Researcher: The target is the phage terminase large subunit, PBSX family, possibly just one domain of it.

Target sequence: MTTNYMCNEFLSPSDLALFEAMKKNPKRYRVAGLGDWGVVEGLVYDNWEEKSFNIDEVRALPGIRSAFGLDFGYTNDPTALFCGLVDKGSRMIYVFDEIYERGLTNQNIAKLLIKRGYSKERIIADAAEPKSIAELREAGIGRIHSSRKGKDSINNGIQRIQDFHIIVHPRCVNFLTEISTYQWGADNKTGVLINKPVDYNNHLMDAMRYGIMDAVQEDGFSFN

Starting minibinder: SLIHALEFLFDRLGVDDPEVRELIIDTYKRLYEKNGGSITGKFFQEFLRNPKAFLEELLRAAQ

Folding the sequences together gives this model.
Amino acid sequence: MTTNYMCNEFLSPSDLALFEAMKKNPKRYRVAGLGDWGVVEGLVYDNWEEKSFNIDEVRALPGIRSAFGLDFGYTNDPTALFCGLVDKGSRMIYVFDEIYERGLTNQNIAKLLIKRGYSKERIIADAAEPKSIAELREAGIGRIHSSRKGKDSINNGIQRIQDFHIIVHPRCVNFLTEISTYQWGADNKTGVLINKPVDYNNHLMDAMRYGIMDAVQEDGFSFN
Amino acid sequence: SLIHALEFLFDRLGVDDPEVRELIIDTYKRLYEKNGGSITGKFFQEFLRNPKAFLEELLRAAQ
């Protein structure tokens, strides 16, 4: 016998008792982390929504392009794949899948991409990793390409993506963690925000930038 | 879901009490259902700014 009361509308009886006990001790109430966490300041992106959507229906919309980005892991960093659908005209990004795993060899990455049916996708990877790109291409990922390099490419990519609305499928748990906590850096001594994002929890953020910037770029030979 | 983001923030902010973690997560789950299974980034930022205010509102609405 299962009741949805505690899951849908109300906190559990133990949660209620804890909260009422904490209200009687205001110091514990604040110490327990129920106050302002301060993490809402300096966030890079606020243009997103966690929302379920039918992936096949979105893929079939006119104007939709795939946007895949790959950030290679090093040492303790995860390998991160961003899998999105983007409509430049409506300024919508739909995040439908991800890979986020530590310790992957390039052969492991290729096998995962093939297993998920992504071997034929155009995938944009970190230009700093030309040997890894070549290895993936040789392993059957035939449309993998390097990201474009340029001055201020990180900030330009962020500004472009900020013009979109980003719908994130609930299964993309690592993307949600990154986008909800991705901050501008701060000066160690003053605490003043600087114009450079943090260098942690940024792997899917970089992968998104690689894929989206490729997908929304103007053709170099088009002047309209 | 944003539960992984909450768990990351608990670790970063030193929110170590498992009962408090569960209370905050349950509050988030309740708000997620109340919002029809969608949470915007701006709403999540408001939740993080003052989680207790949202818990107090849920308790008031349950009466």

Modeller: All structures and changes in binding here are computed predictions, unconfirmed by measurement.

Researcher: Is the binder variant with phenylalanine in place of Leu13, leucine in place of Tyr28 and isoleucine in place of Arg30 predicted to be stronger?

Modeller: No, far weaker, with no reliable placement on the target. Leu13 rests against target Trp37 and Val39, while Tyr28 hydrogen-bonds to target Glu50 and Arg30 to the backbone of target Glu9. Greasy replacements cannot make those bonds, but no single swap can be blamed.

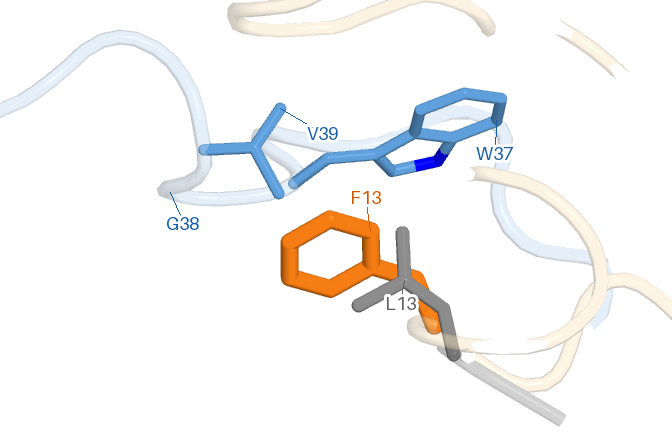
Phenylalanine (orange) in place of Leu13 (gray), laid onto the earlier pose, with target Trp37, Gly38 and Val39 (blue). The close-ups each come from a single predicted structure, whose polar contacts are dashed; the text goes by what most predictions agree on, which may be fewer bonds.

Researcher: Does methionine in place of Ser1 make a better or a worse binder?

Modeller: A worse one, by prediction. Ser1 makes backbone hydrogen bonds with target Glu50 and Pro170, whereas methionine only grazes Glu50. The binder's first helix also loses contact with target Val173 and Thr177, suggesting that the longer side chain unseats it.

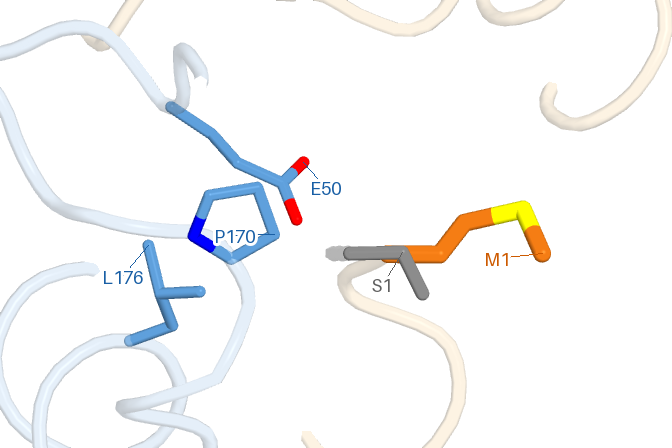
Methionine in place of Ser1, with target Glu50, Pro170 and Leu176.

Researcher: Do glutamate in place of Leu2, tryptophan in place of Asp26 and asparagine in place of Tyr28 strengthen binding?

Modeller: No, predicted binding gets far weaker, and the pose is uncertain. Removing Asp26 should ease repulsion from target Asp15. However, glutamate brings charge to Leu2's hydrophobic site against target Trp48 and Leu176, and asparagine may be too short to reach target Glu50.

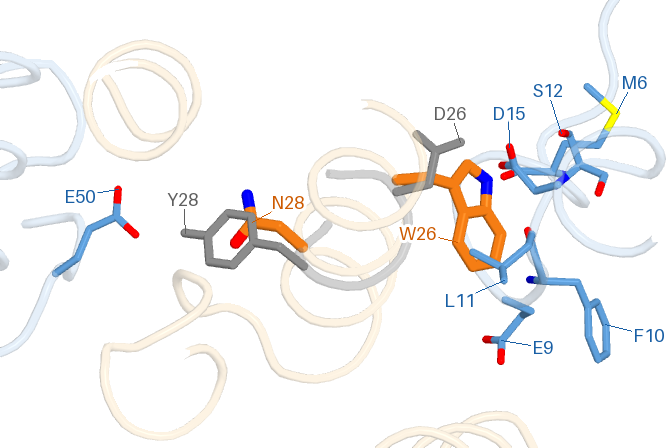
Tryptophan in place of Asp26 and asparagine in place of Tyr28, laid onto the earlier pose, with target Glu9, Asp15 and Glu50.

Researcher: Should I expect methionine in place of Arg49 to boost binding?

Modeller: No, expect a large decline, with no dependable pose. Arg49, in the third helix, lies against target Val40 and forms a salt bridge with target Glu41. Methionine keeps a long chain but lacks the charge, which plausibly explains the loss.

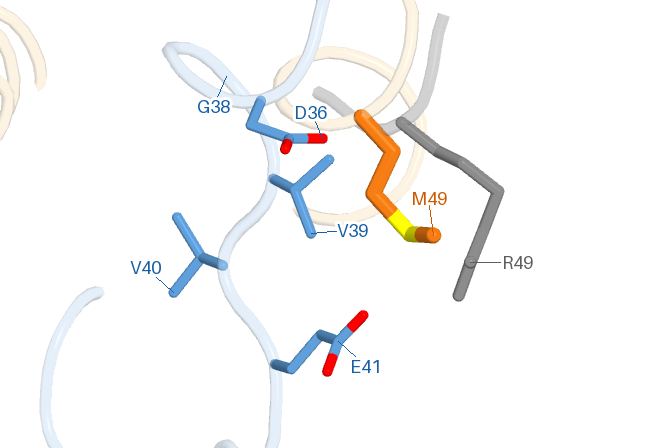
Methionine in place of Arg49, with target Val39, Val40 and Glu41.

Researcher: With serine in place of Leu2, isoleucine in place of Leu13 and glutamate in place of Ser38, does the variant bind more tightly than the incumbent?

Modeller: No, far less tightly in the model, which cannot settle its position. Serine offers little to cover target Trp48 and Leu176, and isoleucine reshapes the contact with target Trp37. Ser38, in a loop, hydrogen-bonds to target Glu49, which could repel a glutamate.

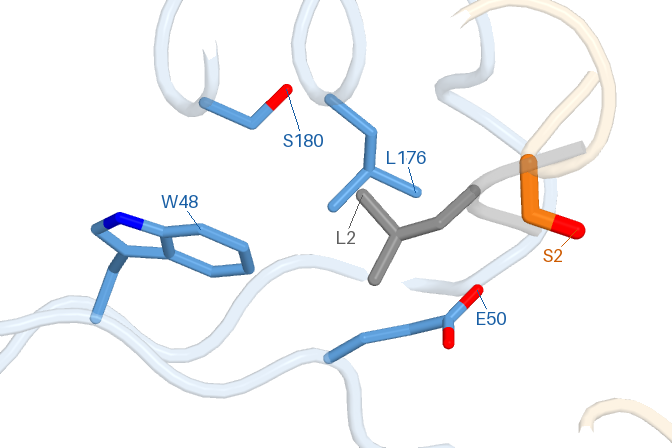
Serine in place of Leu2, laid onto the earlier pose, with target Trp48, Glu50 and Leu176.

Researcher: Is binding better with arginine in place of Ala5, or not?

Modeller: It is predicted to be far worse, with no convincing pose. Ala5 nestles against target Thr177 and hydrogen-bonds to it through its backbone. That close approach probably leaves no room for arginine.

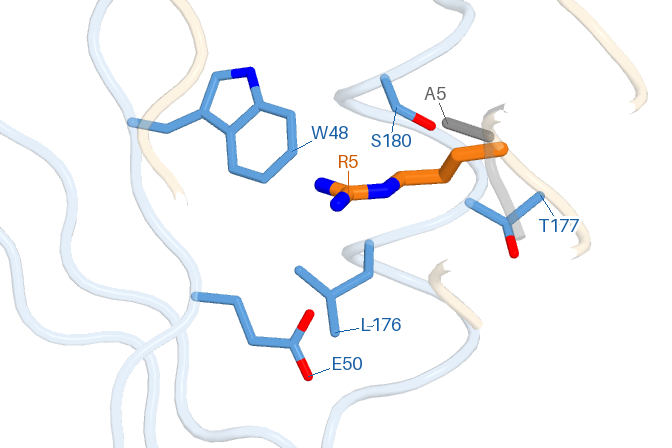
Arginine in place of Ala5, with target Leu176, Thr177 and Ser180.

Researcher: Is the variant with isoleucine in place of Ala5, tyrosine in place of Phe44 and phenylalanine in place of Leu59 stronger?

Modeller: No, it is predicted to be far weaker, and its placement is unreliable. Each swap enlarges a side chain already in contact: Ala5 with target Thr177, Phe44 with target Trp48 and Ser180, and Leu59 with target Phe19. Crowding is a reasonable guess.

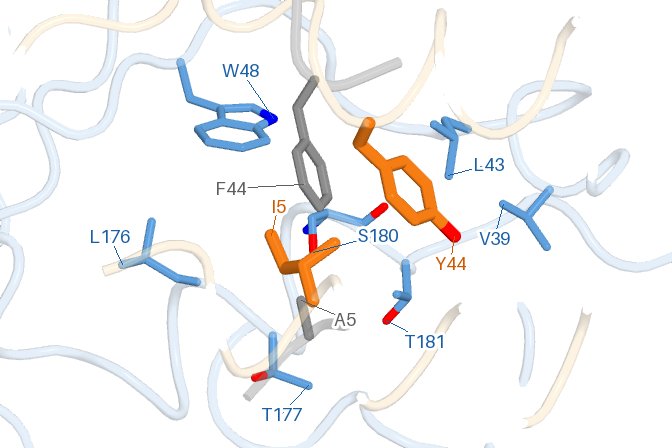
Isoleucine in place of Ala5 and tyrosine in place of Phe44, laid onto the earlier pose, with target Trp48, Thr177 and Ser180.

Researcher: Does alanine in place of Gly41 make the binder better or worse?

Modeller: Better, by prediction, so this becomes the incumbent. The backbone hydrogen bond to target Trp48 survives, and the new methyl group touches target Asp46 and Trp48, although binder Lys42 loses contact with Asp46. Alanine probably fills a small gap and may also steady the third helix.

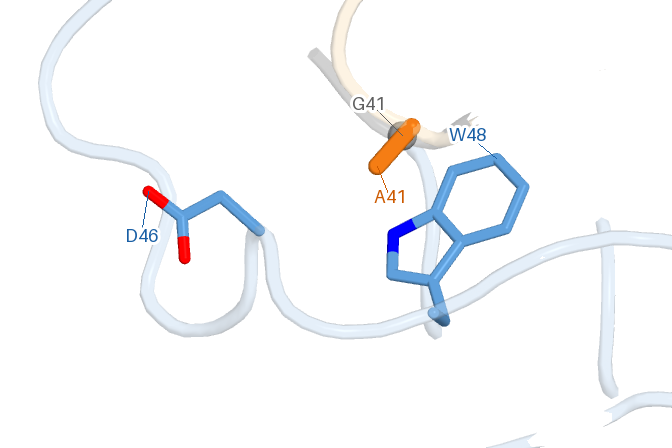
Alanine in place of Gly41, with target Asp46 and Trp48.

Researcher: Do isoleucine in place of Leu2, valine in place of Ala5 and glutamine in place of Leu59 strengthen binding?

Modeller: No, modelled binding gets far weaker, without a trustworthy pose. Isoleucine and valine branch close to the backbone, which may fit poorly around target Trp48, Leu176 and Thr177. Glutamine also makes a hydrophobic contact polar, as Leu59 now meets target Leu11.

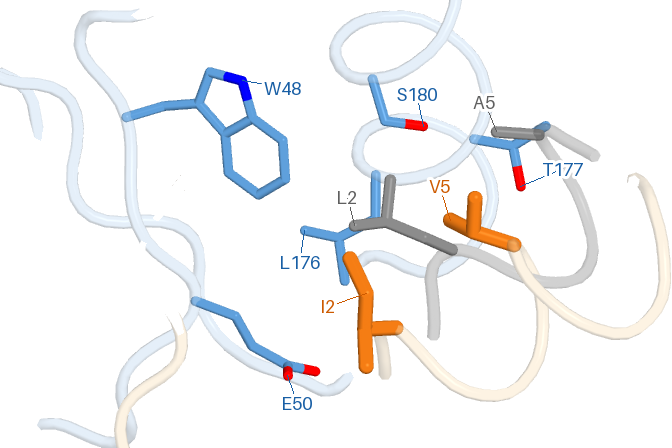
Isoleucine in place of Leu2 and valine in place of Ala5, with target Trp48, Leu176 and Thr177.

Researcher: Should I expect a boost from arginine in place of Ser38, serine in place of Leu48 and phenylalanine in place of Arg60?

Modeller: No, expect a steep decline and an unresolved pose. The swaps remove Ser38's hydroxyl, which bonds to target Glu49, and Leu48's hydrophobic cover for target Val40. Arg60 has no lasting target contact, so its part is unclear.

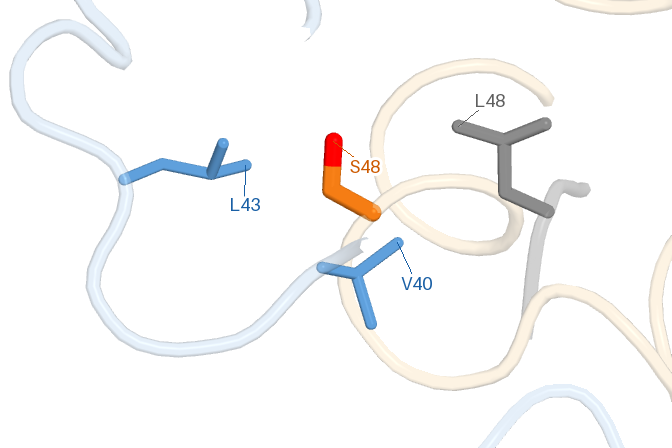
Serine in place of Leu48, laid onto the earlier pose, with target Val40 and Leu43.

Researcher: With phenylalanine in place of Leu2, isoleucine in place of Val20 and lysine in place of Arg49, is binding tighter than the incumbent's?

Modeller: No, it is predicted to be far looser, with no firm placement. Val20 only brushes target Arg28, and Arg49 now just skims target Gly35 and Val40. Leu2 sits against target Trp48, Glu50 and Leu176, where a ring might not fit, though that swap is not isolated.

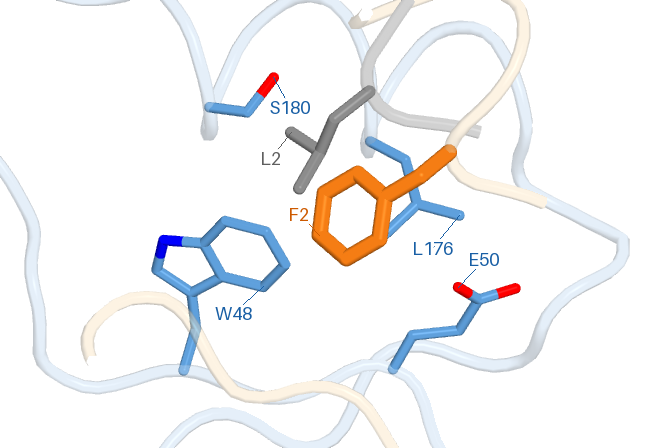
Phenylalanine in place of Leu2, with target Trp48, Glu50 and Leu176.

Researcher: Is binding better with tyrosine in place of Asp17, or not?

Modeller: It is far worse in the prediction. This loop aspartate forms a salt bridge with target Arg28, while tyrosine leans on target Val31 instead. That contact apparently cannot replace the charge pair.

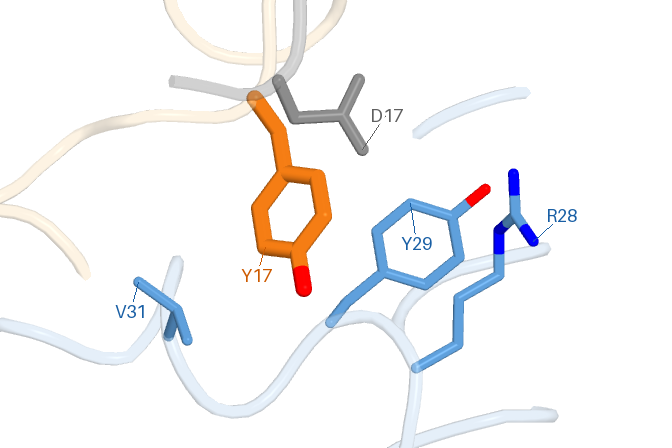
Tyrosine in place of Asp17, with target Arg28, Tyr29 and Val31.

Researcher: Is the variant with arginine in place of Tyr32, tryptophan in place of Gln45 and isoleucine in place of Arg60 stronger?

Modeller: No, it is predicted to be weaker. Arginine turns a marginal contact with target Glu50 into a salt bridge, tryptophan keeps target Leu43 and adds Val40, and position 60 stays unengaged. These contacts do not explain the decline.

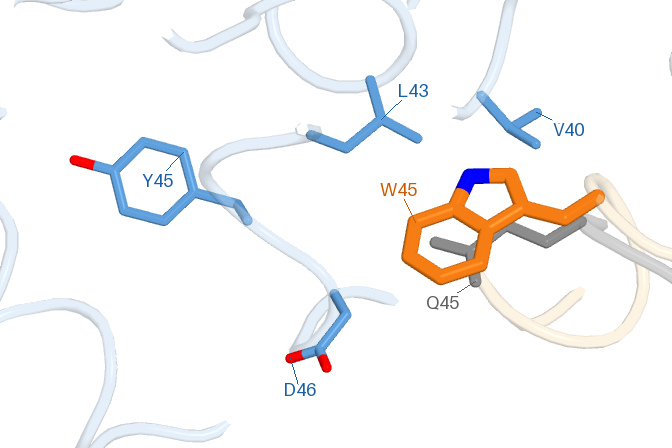
Tryptophan in place of Gln45, with target Val40 and Leu43.

Researcher: Do leucine in place of Arg30, valine in place of Ile39 and asparagine in place of Gln63 make a better or a worse binder?

Modeller: A far worse one in the model, and the pose shifts. Leucine touches target Asp15 but cannot keep Arg30's current salt bridge to it. Position 39 trades its backbone bond with target Glu50 for contact with target Phe10. A new hydrogen bond from Asn63 to target Lys23 seems insufficient compensation.

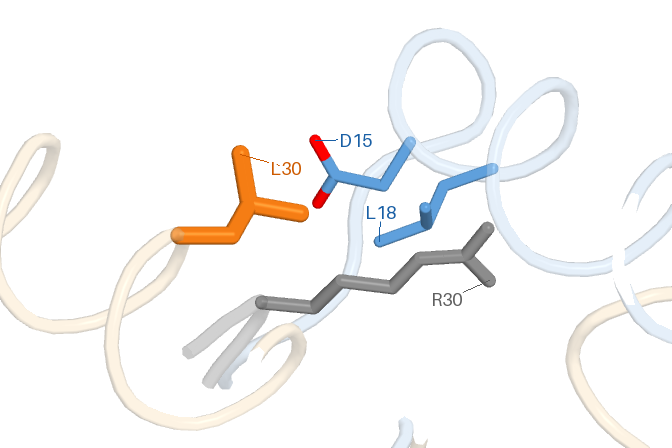
Leucine in place of Arg30, with the old binder laid onto the new pose beside target Asp15 and Leu18.

Researcher: Do asparagine in place of Leu13, glutamine in place of Asn50 and serine in place of Ala62 strengthen binding?

Modeller: Yes, predicted binding strengthens, and all three carry forward. Asn13 keeps contact with target Trp37 and adds a hydrogen bond to its backbone. Gln50 grazes target Gly35, and position 62 lets go of target Phe10. The pose shifts, bringing binder Leu9, Phe10 and Val15 against Trp37. Enclosing that ring may help, but the credit is shared.

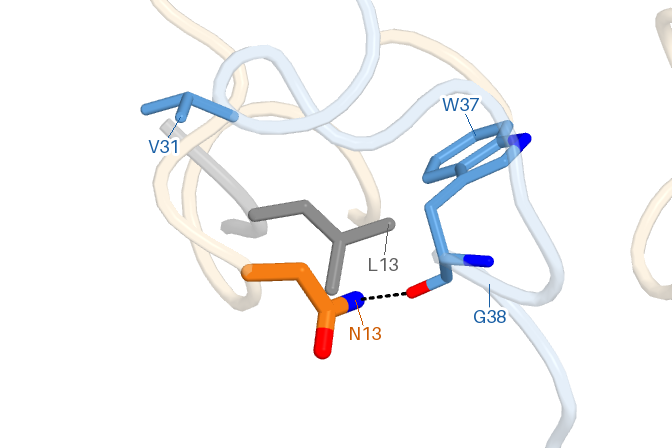
Asparagine in place of Leu13, with target Val31, Trp37 and Gly38.

Researcher: Should I expect a boost from leucine in place of Phe8, glutamine in place of Pro51 and arginine in place of Ala61?

Modeller: Yes, a boost is predicted, making this the incumbent. The swapped residues hardly explain it. Position 8 loses target Thr181 and Asn201 and only skims Thr177, position 51 stays against target Trp37, and Arg61 reaches target Pro26 and Lys23 despite the latter's like charge. The benefit may come from another pose shift, in which binder Asn13 gains contact with target Leu34 and a hydrogen bond to target Gly35's backbone.

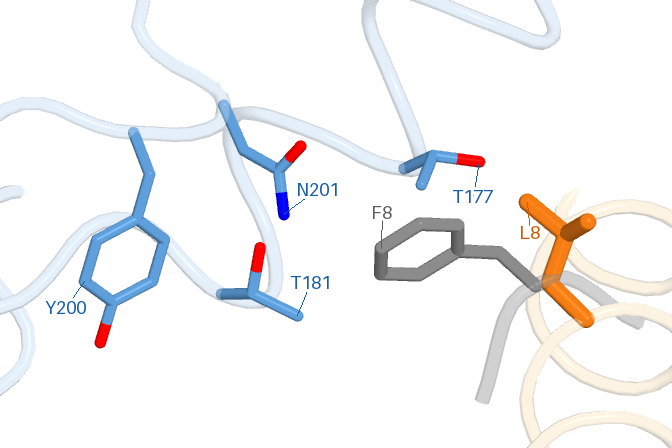
Leucine in place of Phe8, with target Thr177, Thr181 and Asn201.

Researcher: With methionine in place of Ser1, arginine in place of Ser38 and glutamine in place of Leu59, does the variant bind more tightly than the incumbent?

Modeller: No, less tightly by prediction. Arg38 forms a salt bridge with target Glu49 but sits near positive target Lys51, and position 59 still touches target Val31. Methionine bonds to target Glu50 only through its backbone and loses target Pro170. Binder Leu2 and Tyr28 also lose their bonds to Glu50, although binder Tyr32 gains one, so disruption here may contribute.

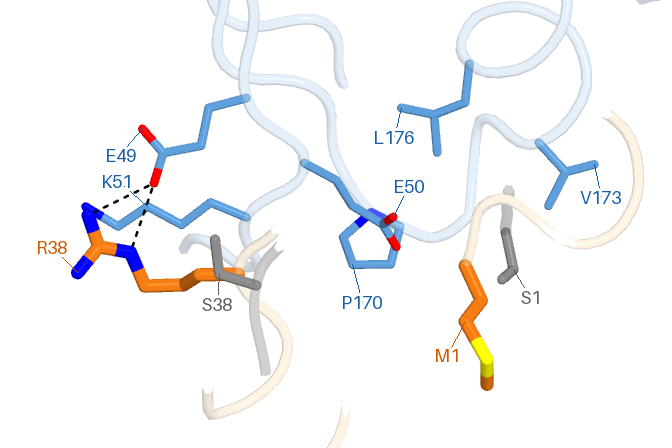
Arginine in place of Ser38 and methionine in place of Ser1, with target Glu49, Glu50, Lys51 and Pro170.

Researcher: Is binding better with glycine in place of Ala41, or not?

Modeller: It is predicted to be far worse. The backbone bond to target Trp48 remains, but the methyl contacts with target Asp46 and Trp48 disappear, as does binder Ser1's hydrogen bond to target Glu50. Despite gains elsewhere, this supports the methyl group's value.

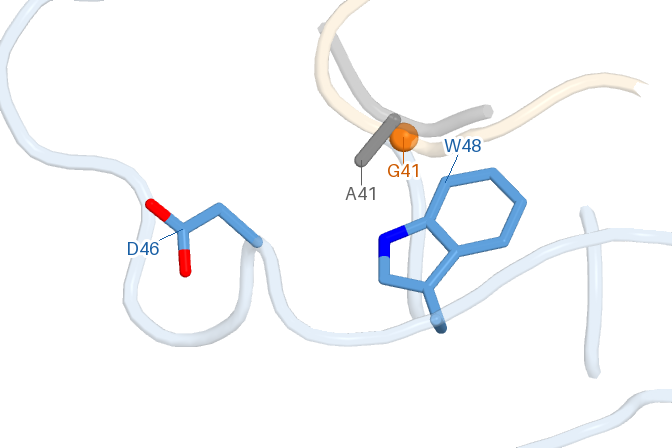
Glycine in place of Ala41, with target Asp46 and Trp48.

Researcher: Which design is best overall?

Modeller: The incumbent, carrying Leu8, Asn13, Ala41, Gln50, Gln51, Arg61 and Ser62. It is predicted to bind far better than the start, with a confidently modelled interface.

Final sequence: SLIHALELLFDRNGVDDPEVRELIIDTYKRLYEKNGGSITAKFFQEFLRQQKAFLEELLRRSQ

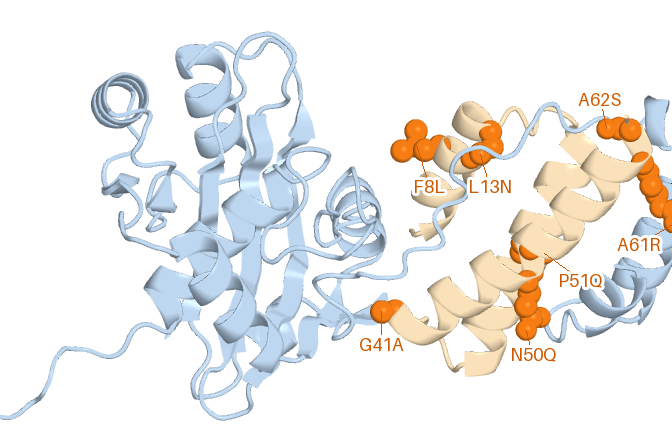
The final complex, with the target pale blue, the binder pale orange and side chains that differ from the start as orange spheres.

Researcher: What does this target want from a binder?

Modeller: The predictions favor close pairing with the target strand from Trp48 to Glu50, through binder Ile39's backbone and Ala41, with small polar serines at 1 and 38. They favor leucine at 2 against target Trp48 and Leu176, and alanine at 5 against target Thr177. Target Trp37 is surrounded by binder Leu9, Phe10, Leu48 and Leu55, with Asn13 hydrogen-bonding to the neighbouring target backbone. Binder Tyr28 and Arg30 supply polar partners for target Glu50 and Asp15, although those swaps and the ones at 2, 13 and 38 appear only in combinations.

The single swaps argue against methionine at 1, arginine at 5 and glycine at 41. They also warn against trading away Asp17 or Arg49 while these form salt bridges, though neither bridge persists in the final pose.